A phenylalanine on a helix near the C-terminus of profilin offers its aromatic ring to any approaching binder, with a lysine and an arginine a turn away on either side. The target here is the Caenogastropoda version of this actin-binding protein, and the binder is a nanobody. Every structure and every effect on binding below is a computational judgement of a modelled interface, not a measurement.

Target sequence: MNGQKSLHPHASPRERSGEAETGGSTSGRTSQWSDYIHVLLDRGHASRCAIYSKRGQQWAASGPDFAVGKKQFRAIMQGFQDAAELRCVGLQLADVSFTLTRLANRNCMMIGRCAATGSGCIIYKCRRCVVIATHEDAVQPGACFSGMEKLGDFLVDRGY

Starting nanobody: QVQLQESGGGLVQAGGSLTLSCAVSGLTEFLVGRGWFRQAPGKEREFVAAIRWYSGSTYYTDSVKGRFTISRDNAKNTVFLQMNSLKPEDTAVYYCAAVYELAESLELSESDVDYWGQGTQVTVSS

The predicted pose of the binder on its target:
Amino acid sequence: MNGQKSLHPHASPRERSGEAETGGSTSGRTSQWSDYIHVLLDRGHASRCAIYSKRGQQWAASGPDFAVGKKQFRAIMQGFQDAAELRCVGLQLADVSFTLTRLANRNCMMIGRCAATGSGCIIYKCRRCVVIATHEDAVQPGACFSGMEKLGDFLVDRGY
Amino acid sequence: QVQLQESGGGLVQAGGSLTLSCAVSGLTEFLVGRGWFRQAPGKEREFVAAIRWYSGSTYYTDSVKGRFTISRDNAKNTVFLQMNSLKPEDTAVYYCAAVYELAESLELSESDVDYWGQGTQVTVSS
């Protein structure tokens, strides 16, 4: 299977990460947040990826169709505190429902799986942002997990 | 840990061409911006060109547009600067630069740069 090096979709914040609370719209311009999700996308470790502020403002996404609504985002954030409801009702990320299978990395990472398709998701809660990625069934689950762990750790180390 | 190794500098006649290379090694996957600066004798170091590593988007300072091309080889972690139609005013030490963070415009200042190469001399004679 050939790797994908196409230009990334246009969802990105206008401001630096610390200013995501300003509510700025994405204008189709490339941002540093788009650069970071490309680390995962270019290697094929994830098929879709987005970065959000802790309040649910999207800083970057792989495409306009990969959006997590406010209700879904709040459920994810609550799940990091208490996963009981998410374990019951699951994770809805855009057009796919995933079962929450475990929390990892001192409850900073969520791992989900869609049994019907074999696809998975990884969510990493940083200090100031949250990274959300999904991968297809052909991708080794450990590859997406490892890539997300590296990206999340990098962002945390940089103060995000 | 991160090392930038430049090569390809030298002496060339005006109107000639030269290709600079910069291989980047170490923990490189989050160095999302790479580029070139140059410093002519008695002048401040100035930005020349940059590339967004993953998207391939490029940016050039005005004085080199149409003559210089920045490019990359992802597998070798190498950034190139193809310099054509060289002029005596292109004479400078050329420095490879790598950054963890890029602004939207791609134009870099010295303070943006996380890692520098040691520089390679380009001399363009009349």

Numbering runs sequentially along each chain, with no antibody scheme. That phenylalanine is the target's F154. At the start, the binder's F30 lies against it and the target's V39, K150 and L151, while the binder's Y100 touches F154 and R158. The binder's V32 and Y54 rest along the helix bearing D35 to R43. Salt bridges join the binder's E29, R52, E101 and E104 to the target's R43, D35, R158 and R29, respectively. Each step makes replacements in the running best, initially this design.

Q: What does E29K+V32D+Y54N do?

A: It is predicted to destabilize the complex severely, and no reliable pose emerges. The binder's K29 would face the target's R43 with a like charge, D32 would sit by the target's acidic D35, and N54 lacks the ring that covered H38, V39 and D42. Any of these could be responsible.

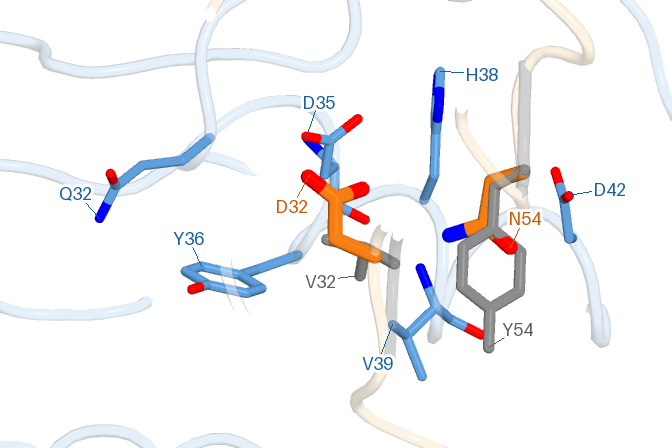
Y54N and V32D laid onto the earlier pose near the target's D35, Y36, H38, V39 and D42, with old side chains gray, new ones orange and target residues blue. These views use one predicted model apiece and draw its polar contacts as dashes; the text follows the consensus of the predictions, so the two can differ.

Q: How does D112E fare?

A: It is inferior by the score. This CDR3 position had no steady contact, and the longer acid only grazes the target's R14. The pose moves and brings the binder's E104 near the target's E15, so repulsion may contribute.

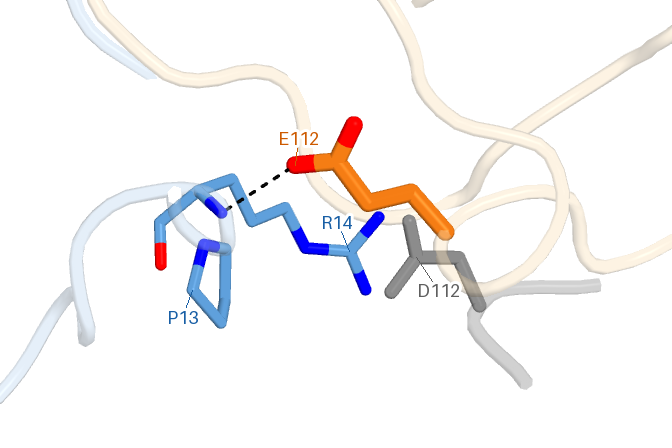
D112E beside the target's P13 and R14.

Q: What follows from E101T?

A: Predicted binding is essentially unchanged, and the running best stands. The salt bridge to the target's R158 goes, but in a shifted pose threonine touches L7 and Q32 and hydrogen-bonds to Y36. These contacts may offset the lost pairing.

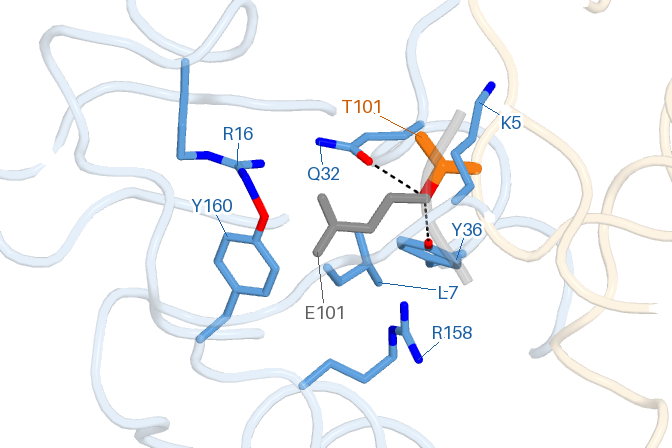
E101T among the target's L7, Q32, Y36 and R158.

Q: What comes of A103P?

A: It is a predicted gain and becomes the running best. Neither residue holds a steady contact, but the binder's E104 gains hydrogen bonds to the backbone of the target's T30 and S31, and the binder's R52 moves from T30 to S31. Proline restricts the backbone and may steady CDR3.

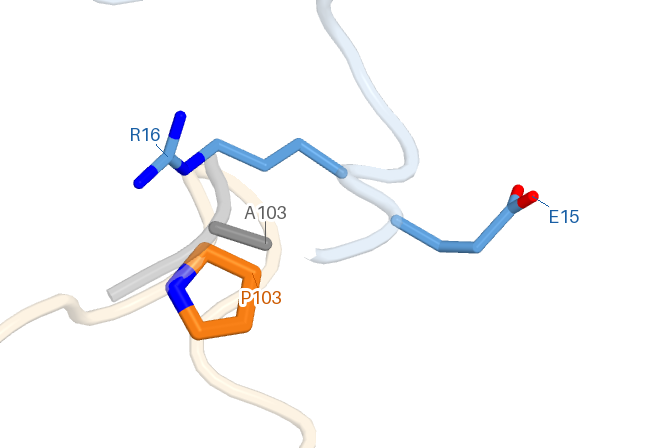
A103P near the target's E15 and R16, with the old binder laid onto the new pose.

Q: And E104G, next to that proline?

A: It is predicted to diminish binding. The glutamate lay along the target's G28, R29 and S31 and hydrogen-bonded to T30 and S31. Glycine keeps none of this, which probably accounts for the loss in this version of the loop.

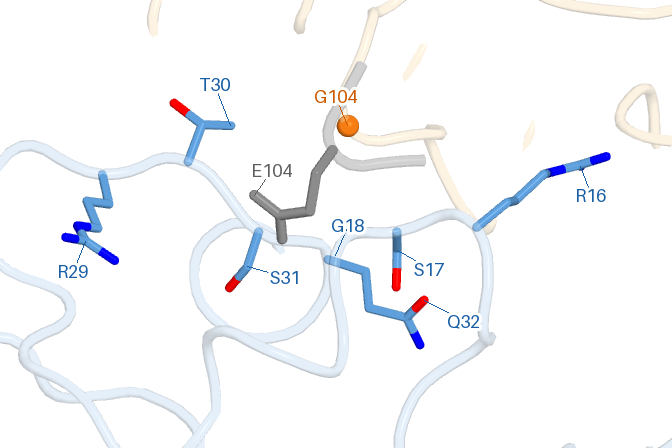
E104G beside the target's R29, T30 and S31.

Q: What is the effect of L27V+F30L+E101D?

A: The result is a large predicted loss. The binder's L30 still meets the target's V39 and F154 but no longer K150 or L151. D101 keeps the R158 salt bridge and hydrogen-bonds to Y36, while position 27 stays out of contact. The binder's E104 also loses its bond to the target's T30. Poorer filling at position 30 is a plausible cause, though not isolated here.

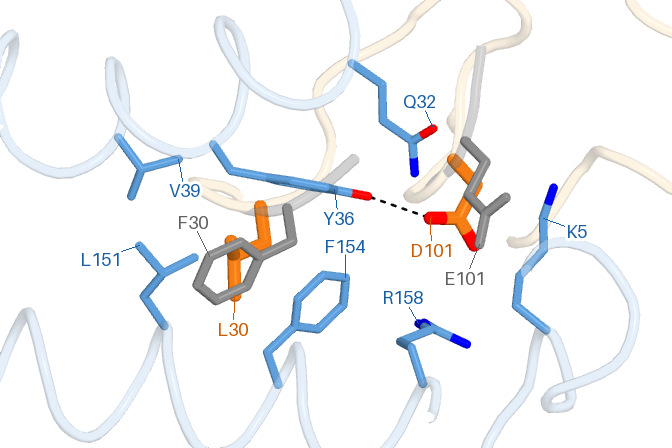
E101D and F30L with the target's Y36, V39, L151, F154 and R158.

Q: What happens with R52Y?

A: It is far inferior by the score, with no dependable pose. The arginine touched the target's S31 and formed a salt bridge with D35. Tyrosine is neutral and less flexible, suggesting that this spot needs a long, positively charged side chain.

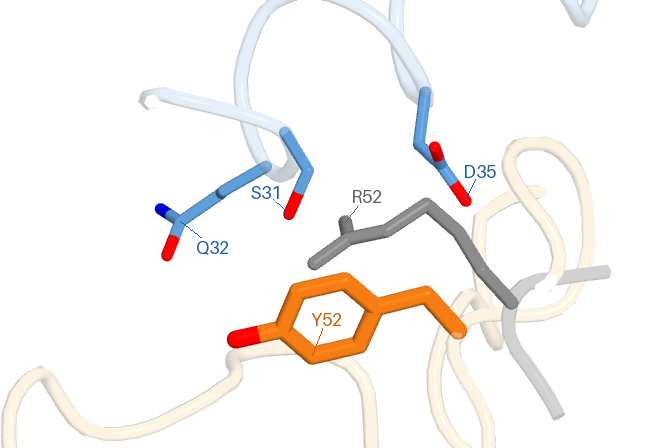
R52Y near the target's S31, Q32 and D35.

Q: How about V32A+L102R+D112L?

A: Together they are predicted to diminish binding sharply, and the model cannot place the nanobody with confidence. Only the binder's V32 had steady contacts, with the target's D35 and Y36. Alanine could leave a gap there, but the CDR3 replacements might also disturb the loop.

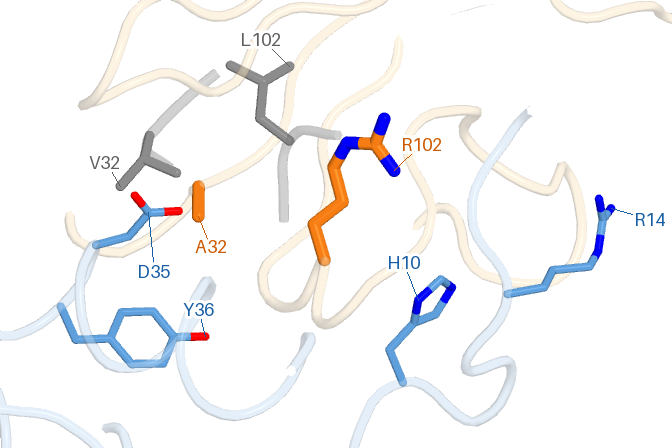
V32A and L102R with the target's H10, R14, D35 and Y36.

Q: What does E104G+L106G+D112E bring?

A: The combination is superior by the score, and all three are carried forward. The pose shifts, G104 merely brushes the target's G28 and Q32, and positions 106 and 112 make no steady contact. The contacts do not explain this gain. E104G and D112E each scored worse alone, and L106G has no separate test, so the credit belongs to the set, perhaps through a reshaped CDR3.

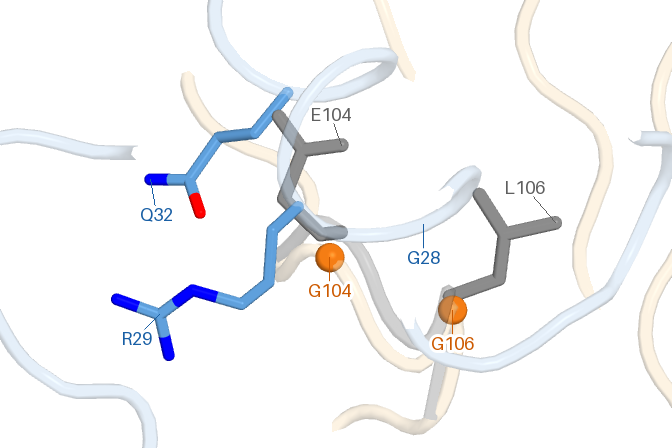
E104G and L106G near the target's G28, R29 and Q32, with the old binder laid onto the new pose.

Q: Where does S111F lead?

A: To a large predicted loss. Neither serine nor phenylalanine steadily touches the target, so direct contacts offer no explanation. The pose moves, possibly because the bulky ring alters how CDR3 folds.

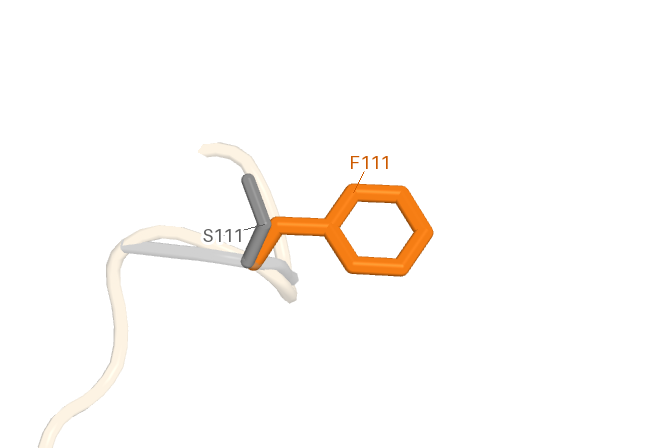
S111F, with the old binder laid onto the new pose and no target residue near enough to draw.

Q: What does Y54R do in CDR2?

A: It is predicted to destabilize the complex greatly. Arginine forms a salt bridge with the target's D42 and a hydrogen bond with H38, and in the shifted pose the binder's D114 pairs with R158. However, both position 54 and the binder's E29 lose the target's V39. The new polar bonds apparently cannot replace that nonpolar coverage.

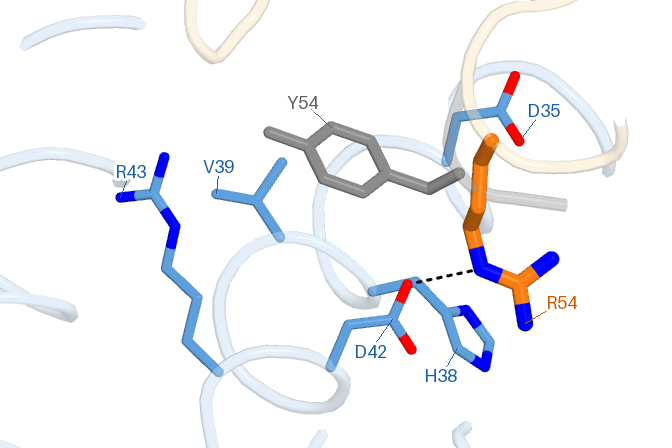
Y54R against the target's H38, V39 and D42.

Q: How does F30T turn out?

A: It is far inferior by the score. Of the patch that the ring covered, the target's V39, K150, L151 and F154, threonine reaches only F154. The pose shifts and the binder's E29 also leaves V39. Threonine is probably too small to fill the space between the two helices.

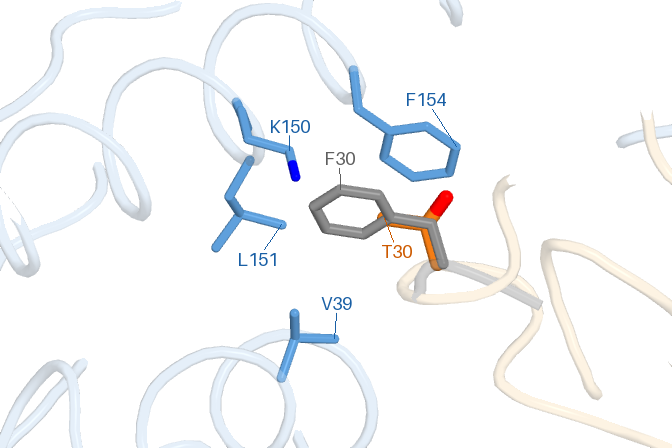
F30T facing the target's V39, K150, L151 and F154.

Q: And F30D at the same position?

A: Predicted binding falls steeply, and no credible pose remains. Aspartate could in principle pair with the target's K150, but it would put a small, charged group against V39, L151 and F154. Burying a charge among such nonpolar residues is likely to be costly.

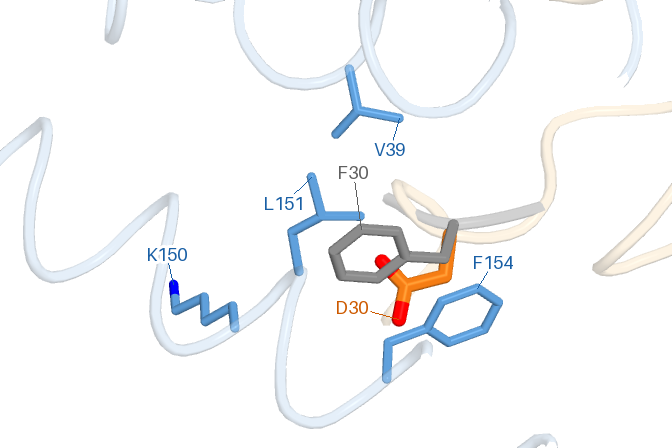
F30D laid onto the earlier pose, by the target's V39, K150, L151 and F154.

Q: What results from Y54L?

A: A predicted loss, though milder than with arginine. Leucine keeps the target's H38 and V39 but misses D42, and the pose shifts. Taken together, the replacements here suggest that tyrosine suits the spot because it covers V39 and also reaches D42.

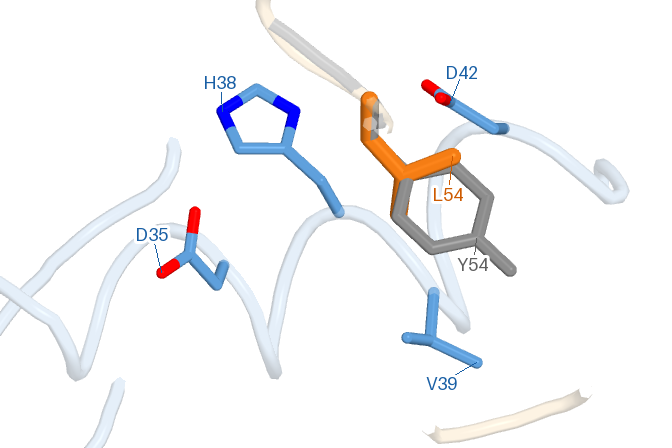
Y54L near the target's H38, V39 and D42, with the old binder laid onto the new pose.

Q: What about E112T?

A: It is about level by the score, so E112 stays. Neither side chain has a steady target contact. The pose shifts and the binder's D114 gains a salt bridge with the target's R158, with no clear net benefit.

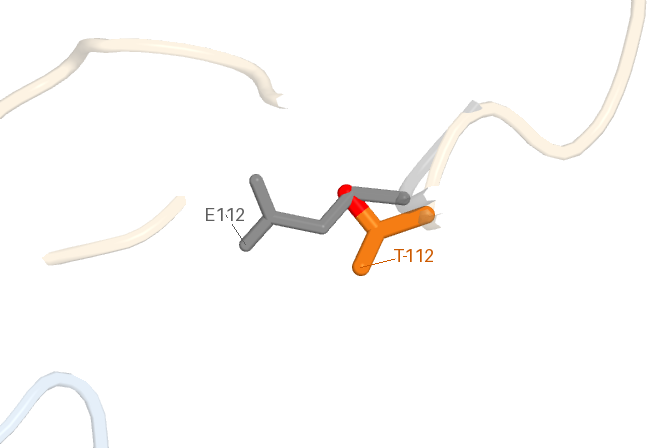
E112T, with the old binder laid onto the new pose and no target residue close enough to show.

Q: What does S55I do?

A: It is predicted to boost binding and becomes the running best. Serine made no steady contact, whereas isoleucine, in an adjusted pose, nestles against the target's S34, D35 and H38. Its branched, nonpolar side chain probably extends the surface buried by the binder's neighboring Y54.

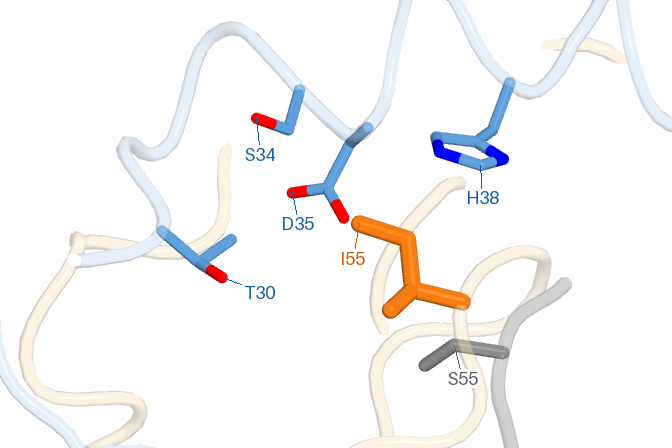
S55I beside the target's S34, D35 and H38.

The overall best design carries S55I+A103P+E104G+L106G+D112E. It is far superior to the start by the score, and its interface is predicted with confidence.

Final nanobody: QVQLQESGGGLVQAGGSLTLSCAVSGLTEFLVGRGWFRQAPGKEREFVAAIRWYIGSTYYTDSVKGRFTISRDNAKNTVFLQMNSLKPEDTAVYYCAAVYELPGSGELSESEVDYWGQGTQVTVSS

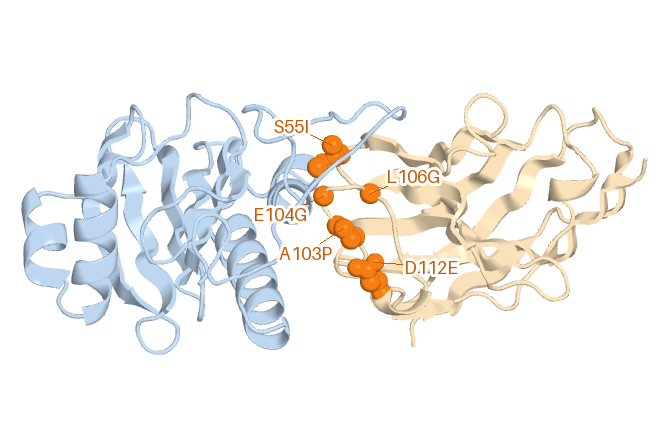
The final complex, with the target pale blue, the binder pale orange and side chains that differ from the start as orange spheres.

For this target, the predictions favor nonpolar coverage of two helices, bordered by complementary charges. The binder does best with a large aromatic at position 30 against the target's V39, K150, L151 and F154, tyrosine at 54 across H38, V39 and D42, isoleucine at 55 by S34, D35 and H38, and arginine at 52 paired with D35. The binder's E29, V32 and Y100 also stay in the interface, by the target's R43, Y36 and F154 respectively, though none is tested alone. Position 101 accepts either glutamate paired with the target's R158 or threonine bonded to Y36.

In CDR3, the predictions favor proline at 103 and glycines at 104 and 106 together with glutamate at 112, so loop replacements are best judged in context. They argue against small or charged residues at 30, losing the charge at 52, trading the ring at 54 for a salt bridge, and a bulky ring at 111.